A nanobody on a UPF0033 domain: eighteen designs, one after another

The target was a UPF0033 domain-containing protein from unclassified Desulfobacteraceae.

Target sequence: MLQKNIHHLDIRGAIAPITFLQVNRAFREMKHGEILEIQGDDADTRQDIFQVMNMFHYQIVGIEDRKTFFRICLKKR

Starting nanobody, the first parent sequence: EVQLVESGGGTVQPGGSLRLSCEVSGTSFSILNSGWDRQAPGKQRELVATINLGGSTVYADSVKGRFAISRDKDKNTVYLEMNNLKPEDTAVYYCDVDIINRRTGEPSNSWGQGTQVTVSS

A model of the two together, with the target as the first chain:
């Protein structure tokens, strides 16, 4: 039995408000302890993620930042 | 980069109270989330309390009604007020923050070194 699920969301090429909708929808339906892995491509998109996340309880559990993309893992608390 | 300084731990009798503090310092940062975890010997690290940017809080069932998390945004300090302490609360308590660098937009997660809380008669 899986104790946790890792959810994947690719928002490369997305901008607000699409970004807000995608992240909100993905995270709100997750269960406690599940992880959302978000892949994006620029700093404005990264900022949008954290504006959406202000209404949730989470912990940053993974960060990868490269020239052409970022990947951020958020654990729902 | 930020630094976390935890304080306020110690030894108290059952039923006693302690107030933990976690001061976050550094340049060009904003705190997204903050909270407290604890780890007792031989046990896994567990969530105690968290407070998000909007001020909403979550507590472990074992501490509800006895512990209160709060923050002072002007001082970048997170507090945990612990009341009616029990021997099972004995653990190292860790401050845990999610931050964003205001200059670069880079997120990170940081933990303190921990402060010991011991509840014994």
């Amino acid at each position: 039995m899986l104790q946790k699920n890792i959810h994947h969301l690719d928002i490369r090429g997305a901008i607000a408000p699409i970004t807000f909708l995608q992240v909100n929808r993905a995270f709100r339906e997750m269960k406690h302890g599940e992880i959302l892995e978000i892949q994006g491509d620029d700093a404005d998109t990264r900022q949008d993620i954290f504006q959406v996340m202000n209404m949730f309880h989470y912990q940053i559990v993974g960060i990868e930042d490269r020239k052409t993309f970022f990947r951020i893992c958020l654990k729902k608390r | 980069e930020v630094q976390l300084v935890e304080s306020g731990g110690g030894t108290v009798q059952p039923g006693g109270s302690l107030r933990l503090s976690c001061e976050v310092s550094g340049t060009s940062f904003s705190i997204l989330n903050s909270g407290w975890d604890r780890q007792a010997p031989g046990k896994q690290r567990e969530l105690v309390a968290t407070i998000n940017l909007g001020g909403s809080t979550v507590y472990a069932d074992s501490v509800k009604g006895r512990f209160a998390i709060s923050r002072d945004k002007d001082k970048n300090t997170v507090y945990l007020e612990m009341n009616n302490l029990k021997p099972e609360d004995t653990a190292v308590y860790y401050c845990d923050v999610d931050i964003i660098n205001r200059r670069t937009g880079e997120p990170s997660n940081s933990w303190g070194q921990g402060t010991q809380v011991t509840v014994s008669s």

Every structure and every binding effect described here was computed; none was measured in a laboratory.

The first design changed D to N at position 96, counting straight along the chain, in the binder's third CDR loop. The aspartate hydrogen-bonded to the target's Q59 and formed a salt bridge with the target's R77. The change was predicted to make binding stronger, so N96 entered the parent sequence. The asparagine kept the hydrogen bond to Q59 but gave up the salt bridge. A likely reason is that a neutral amide suited the neutral Q59, while R77 still had a charged partner in the binder's D37.

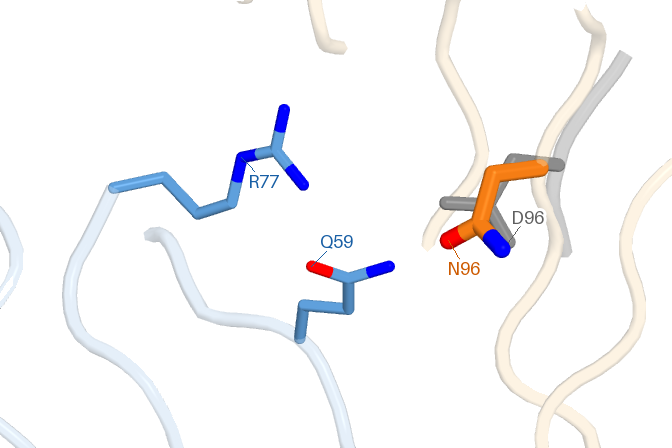
With the old side chain in gray, the new one in orange and the target's residues in blue, this close-up shows D to N at position 96 beside Q59 and R77. Each close-up shows one of several predicted models, with close polar atoms joined by dashes; the text counts only contacts that most of the models share.

The second design made two changes, N to H at position 33 in the first CDR and L to G at position 53 in the second. N33 rested against the target's Y58 and hydrogen-bonded to both its side chain and its backbone; L53 leaned on the target's N54. Edited in this way, the binder was predicted to bind the target more strongly, and both changes were kept. H33 held the hydrogen bond to the backbone of Y58 and now touched H57 as well, while G53 paired backbone to backbone with N54. An aromatic ring on aromatic neighbors may have helped, but the two changes came together and neither can be credited alone.

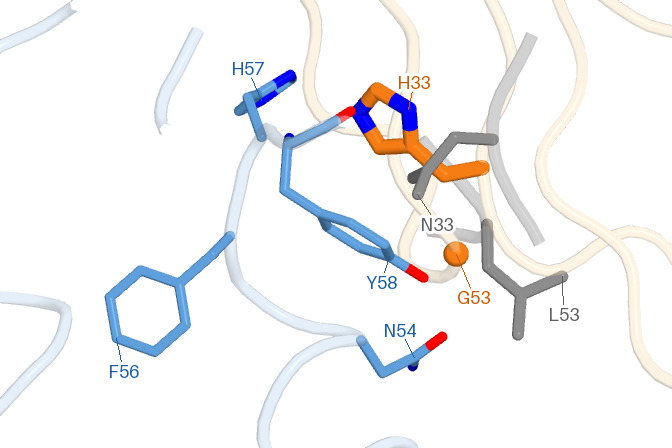
Close-up of N to H at position 33 and L to G at position 53, with the target's N54, F56, H57 and Y58.

The third design changed H to V at position 33 and G to L at position 54. H33 lay against the target's H57 and Y58 and hydrogen-bonded to the backbone of Y58; the binder's G54 only brushed the target's N54. It seemed that this pair, placed in the parent sequence, was highly unfavorable to predicted binding, and the parent stayed as it was. The model could not settle on a reliable placement, so there are no new contacts to read. Valine's side chain cannot hydrogen-bond, which may be part of the reason, though the leucine could equally be at fault.

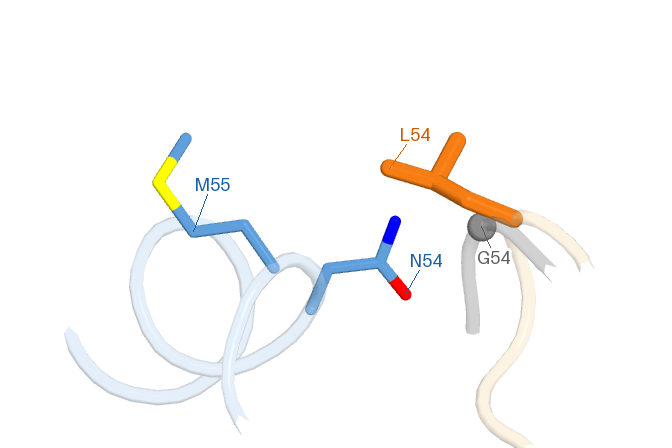
Close-up of G to L at position 54, laid onto the earlier design's pose, with the target's N54 and M55.

The fourth design changed D to L at position 98, in the third CDR. D98 sat against the target's Y58, Q59 and I60, and its side chain hydrogen-bonded to the backbone of I60. With this change made, binding was predicted to be much poorer, and D98 was retained. Again no dependable pose emerged. Leucine is similar in size to aspartate but has no polar group, so the likely loss was the hydrogen bond to the edge of the target's strand.

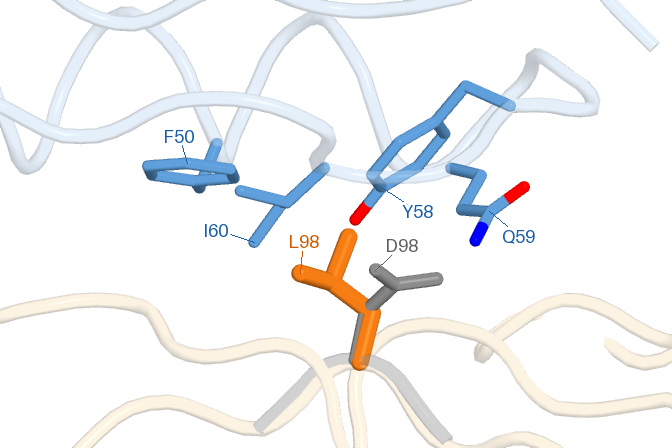
Close-up of D to L at position 98, laid onto the earlier design's pose, with the target's F50, Y58, Q59 and I60.

The fifth design changed P to V at position 107, also in the third CDR. The proline rested on the target's R46 and F50. The predicted grip of this variant on the target neither tightened nor loosened to any clear degree, and the parent sequence kept its proline. The valine still covered R46 and F50 and reached I60, I63 and I72 besides. A small greasy side chain plainly fitted this greasy patch, but the contacts do not say why the extra reach brought no clear gain.

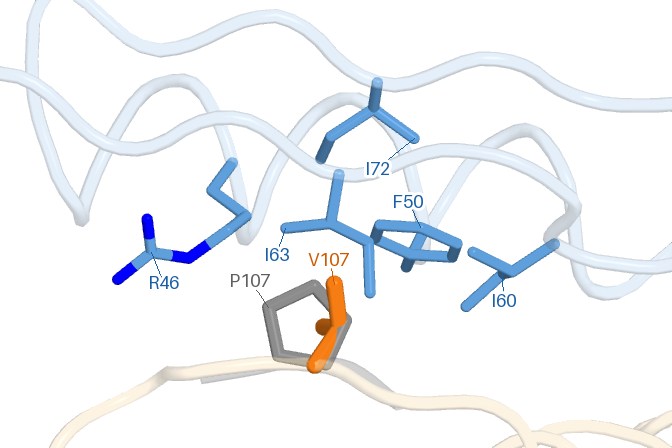
Close-up of P to V at position 107, with the target's R46, F50, I60, I63 and I72.

The sixth design returned to position 98 and changed D to Y. The aspartate's role was as before: contact with the target's Y58, Q59 and I60, and a side-chain hydrogen bond to the backbone of I60. With tyrosine installed, the binder was predicted to prove a far inferior one, and D98 stayed. No trustworthy pose was found. Tyrosine can hydrogen-bond, but it is much bulkier than aspartate and carries no charge, so size may have been the obstacle here.

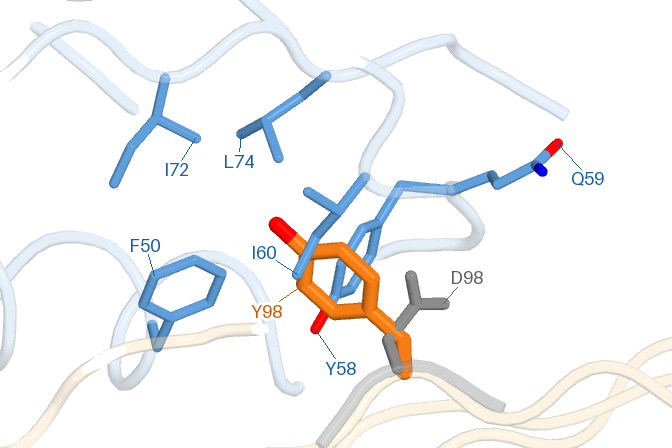
Close-up of D to Y at position 98, laid onto the earlier design's pose, with the target's F50, Y58, Q59, I60, I72 and L74.

The seventh design changed N to A at position 96. In the parent sequence of that moment, N96 lay against the target's Q59, without the hydrogen bond seen earlier. The change was predicted to make binding much weaker, and N96 was kept. The alanine had no lasting contact with the target, although the binder's W111 moved onto Q59. Alanine lacks the amide that could meet Q59, which fits the direction of the result; the loss of one small contact hardly accounts for its size.

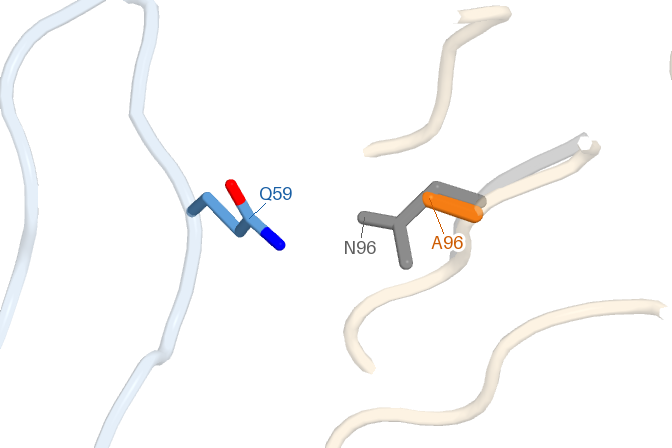
Close-up of N to A at position 96, with the target's Q59.

The eighth design made two changes in the third CDR, D to S at position 98 and G to Y at position 105. D98 made the contacts already described, and G105 hydrogen-bonded to the target's R46 through its own backbone. Edited in this way, the binder was predicted to bind less strongly, and neither change was kept. S98 touched only I60 and lost the hydrogen bond to its backbone. Y105 kept the backbone bond to R46 and added contact with Q47. The shorter, uncharged serine is the likelier weak point, but the pair was not separated.

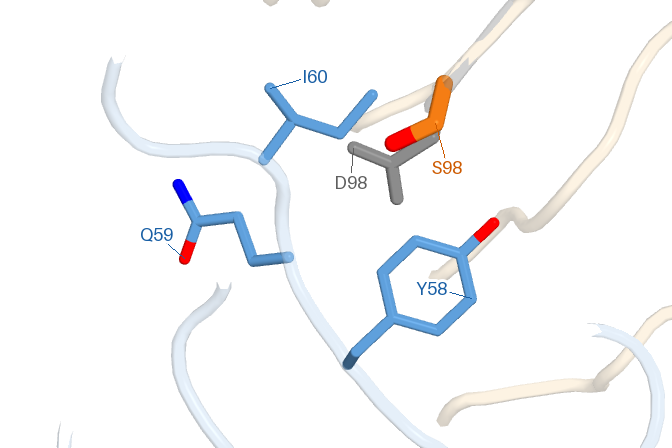
Close-up of D to S at position 98, with the target's Y58, Q59 and I60.

The ninth design changed L to I at position 32, in the first CDR, and S to V at position 56, in the second. L32 rested on the target's F50, and S56 hydrogen-bonded to H57 through its backbone. It seemed that this pair, placed in the parent sequence, was highly unfavorable to predicted binding, so both old residues stayed. I32 still met F50, V56 merely grazed H57, and the binder's N52 picked up a hydrogen bond to H57. These modest shifts do not explain so large a loss.

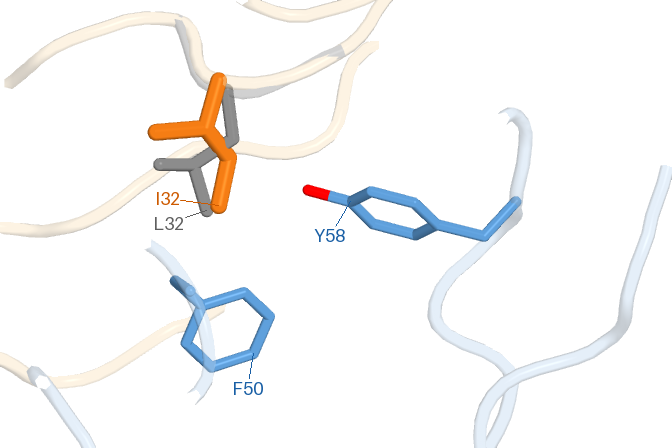
Close-up of L to I at position 32, with the target's F50 and Y58.

The tenth design changed P to M at position 107, where the proline covered the target's R46 and F50. With this change made, binding was predicted to be much poorer, and the proline remained. The methionine held both contacts and added I60, yet the backbone hydrogen bond from the binder's T104 to R46 disappeared. Methionine is longer and more flexible than proline or valine, and may have disturbed the loop around it.

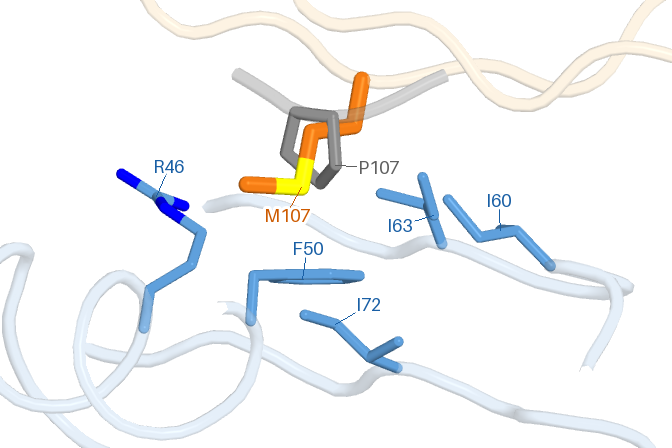
Close-up of P to M at position 107, with the target's R46, F50, I60, I63 and I72.

The eleventh design changed V to L at position 58, in the second CDR, and again P to V at position 107. V58 lay against the target's H57, and P107 against R46 and F50. The predicted grip of this variant on the target tightened, and both changes joined the parent sequence. L58 kept H57 and reached R77 too, while V107 touched R46, F50, I60 and I72. Since the valine alone had made no clear difference, the longer leucine probably mattered, either by itself or in combination with it.

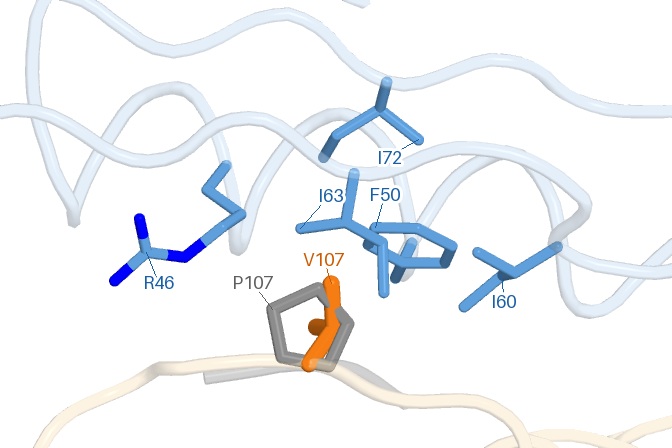
Close-up of P to V at position 107, with the target's R46, F50, I60, I63 and I72.

The twelfth design changed G to D at position 105, where the glycine's backbone hydrogen-bonded to the target's R46. With aspartate installed, the binder was predicted to prove an equivalent one, and the glycine was retained. D105 kept that backbone bond, touched A43 and hydrogen-bonded to Q47, but the backbone bond from the binder's T104 to R46 was lost. The gains and the loss may simply have offset each other.

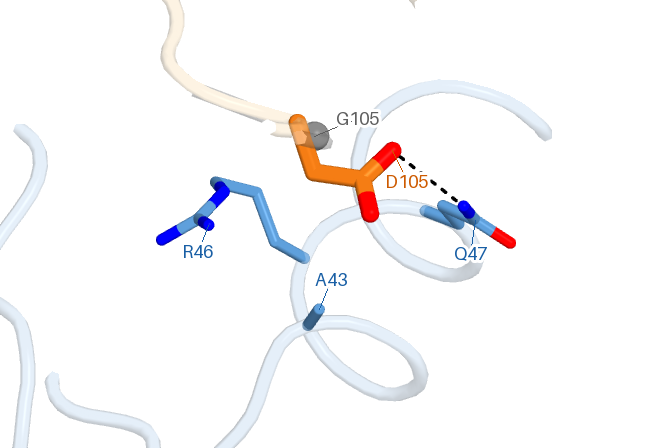
Close-up of G to D at position 105, with the target's A43, R46 and Q47.

The thirteenth design changed L to F at position 32, where the leucine sat on the target's F50. The change was predicted to make binding much weaker, so L32 stayed. The phenylalanine met F50 and also Y58, but H33 lost its contact with H57, and D98 lost its contacts with Y58 and Q59. The larger ring probably crowded its neighbors in the binder, costing more than it brought.

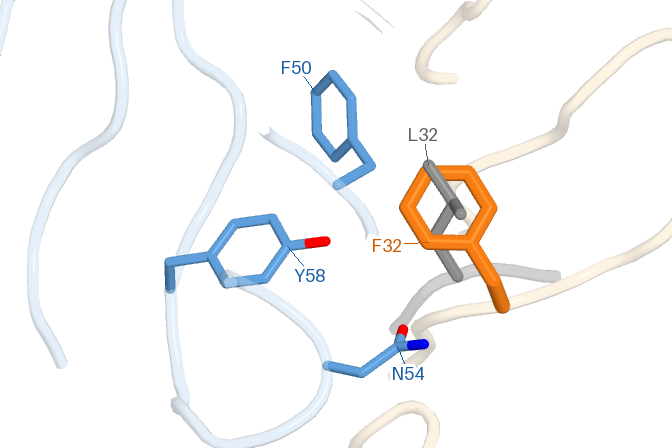
Close-up of L to F at position 32, with the target's F50, N54 and Y58.

The fourteenth design changed N to W at position 109, near the end of the third CDR, where the asparagine touched the target's I60. Edited in this way, the binder was predicted to bind far less strongly, and the asparagine was kept. W109 covered I60, G62 and I63, and V107 gained I63. In exchange, D98 lost its contacts with Y58 and Q59 and its hydrogen bond to the backbone of I60. The bulk of tryptophan seems to have shifted the loop away from that arrangement.

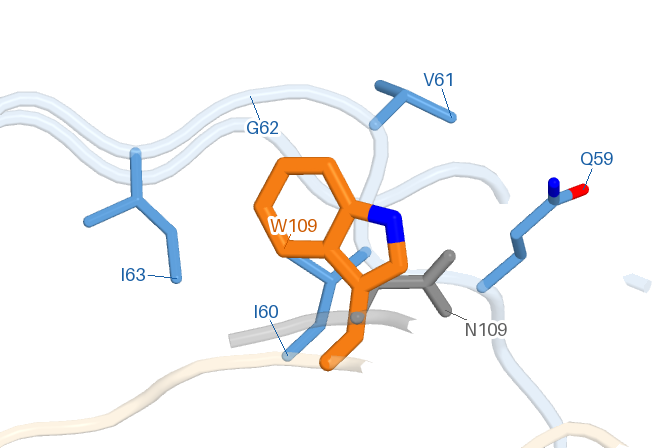
Close-up of N to W at position 109, with the target's Q59, I60, V61, G62 and I63.

The fifteenth design changed S to A at position 56, where the serine made only slight contact with the target's H57. It seemed that this change, placed in the parent sequence, was inconsequential for predicted binding, and S56 stayed. The alanine made the same slight contact. The serine's hydroxyl was apparently doing little for the interface.

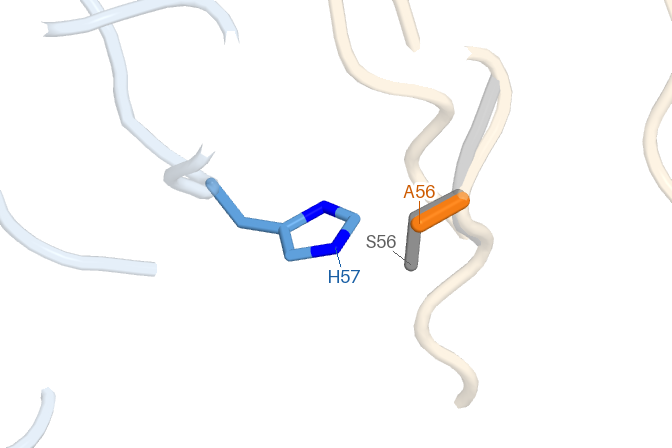
Close-up of S to A at position 56, with the target's H57.

The sixteenth design changed H to Y at position 33 and T to S at position 50, in the second CDR. H33 lay against the target's H57 and Y58 and bonded to the backbone of Y58; T50 hydrogen-bonded to H57. With these changes made, binding was predicted to be much poorer, and neither was kept. Y33 kept its two neighbors but not the hydrogen bond, and S50 kept its bond to H57. D98 lost its contacts with Y58 and Q59 and its bond to I60. The larger tyrosine is the likelier cause, though the serine is not cleared.

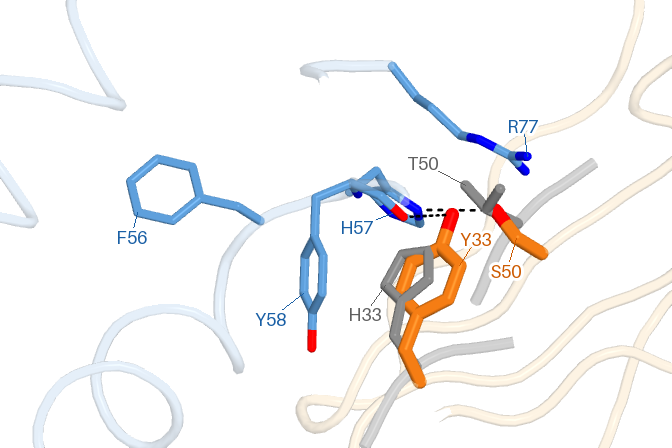
Close-up of H to Y at position 33 and T to S at position 50, with the target's F56, H57, Y58 and R77.

The seventeenth design put back two starting residues, changing H to N at position 33 and N to D at position 96. H33 made the contacts just described, and N96 made only light contact with the target's Q59. The predicted grip of this variant on the target loosened greatly, and the parent sequence was unchanged. N33 touched Y58 alone. D96 regained its hydrogen bond to Q59 and its salt bridge with R77, yet these did not rescue the design. Losing the histidine's ring and its hydrogen bond may be the reason, but the two changes were not tested apart.

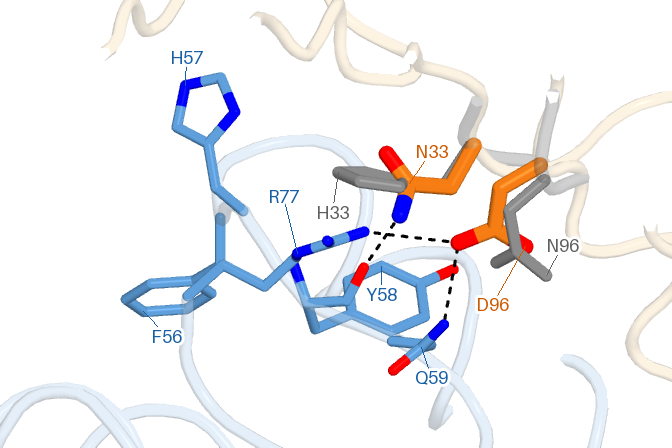
Close-up of H to N at position 33 and N to D at position 96, with the target's F56, H57, Y58, Q59 and R77.

The eighteenth design changed L to V at position 58 and V to E at position 107. L58 covered the target's H57 and R77, and V107 covered R46, F50, I60 and I72. With both installed, the binder was predicted to prove an inferior one, and the parent sequence stood. V58 lost R77. E107 formed a salt bridge with R46 but no longer touched I60 or I72, and L32 came away from F50. A charged side chain probably suited this greasy patch poorly, even with an arginine at its rim, though the shorter valine may share the blame.

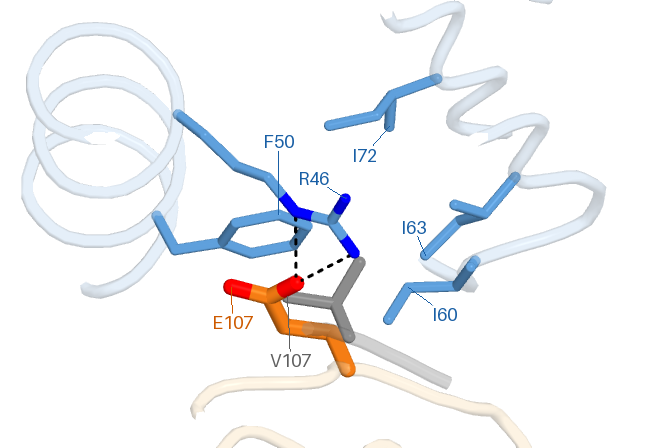
Close-up of V to E at position 107, with the target's R46, F50, I60, I63 and I72.

The best design was therefore the one from the eleventh trial, carrying N96, H33, G53, L58 and V107. It was predicted to bind far better than the starting nanobody.

Final sequence: EVQLVESGGGTVQPGGSLRLSCEVSGTSFSILHSGWDRQAPGKQRELVATINGGGSTLYADSVKGRFAISRDKDKNTVYLEMNNLKPEDTAVYYCNVDIINRRTGEVSNSWGQGTQVTVSS

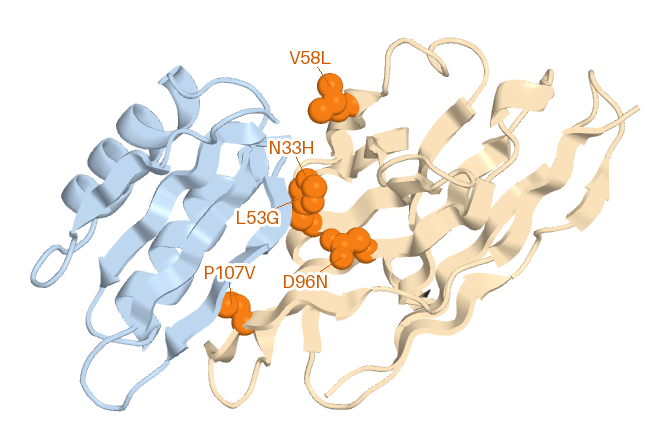
The whole final complex, with the target in pale blue, the binder in pale orange and the side chains that differ from the start as orange spheres.

What, then, did this target want from a binder? At position 98 the predictions favored aspartate, whose side chain bonds to the backbone of I60; leucine and tyrosine each failed alone, and serine did poorly in a pair. At position 33 they favored histidine, set against H57 and Y58; valine, tyrosine and asparagine all did badly, though each came with a second change. At position 96 they favored asparagine beside Q59, over alanine and, less certainly, aspartate.

The greasy patch around F50, I60 and I72 called for compact, uncharged side chains. Leucine at position 32 was preferred to phenylalanine and perhaps to isoleucine. At position 107 proline and valine were about equal when compared directly, methionine was much worse, and glutamate did poorly in a pair. Leucine at position 58, spanning H57 and R77, looked useful alongside V107. Glycine at position 53 arrived with H33, so its own share is unknown.

Positions 56 and 105 were more forgiving: alanine at the first and aspartate at the second changed little. D37, which forms a salt bridge with R77, was never varied. Above all, the predictions warned against bulk in the binder's loops. Phenylalanine at position 32 and tryptophan at position 109 both gained contacts of their own while D98 lost some of its contacts, and both designs fared much worse. A new contact is worth having only if the old ones survive it.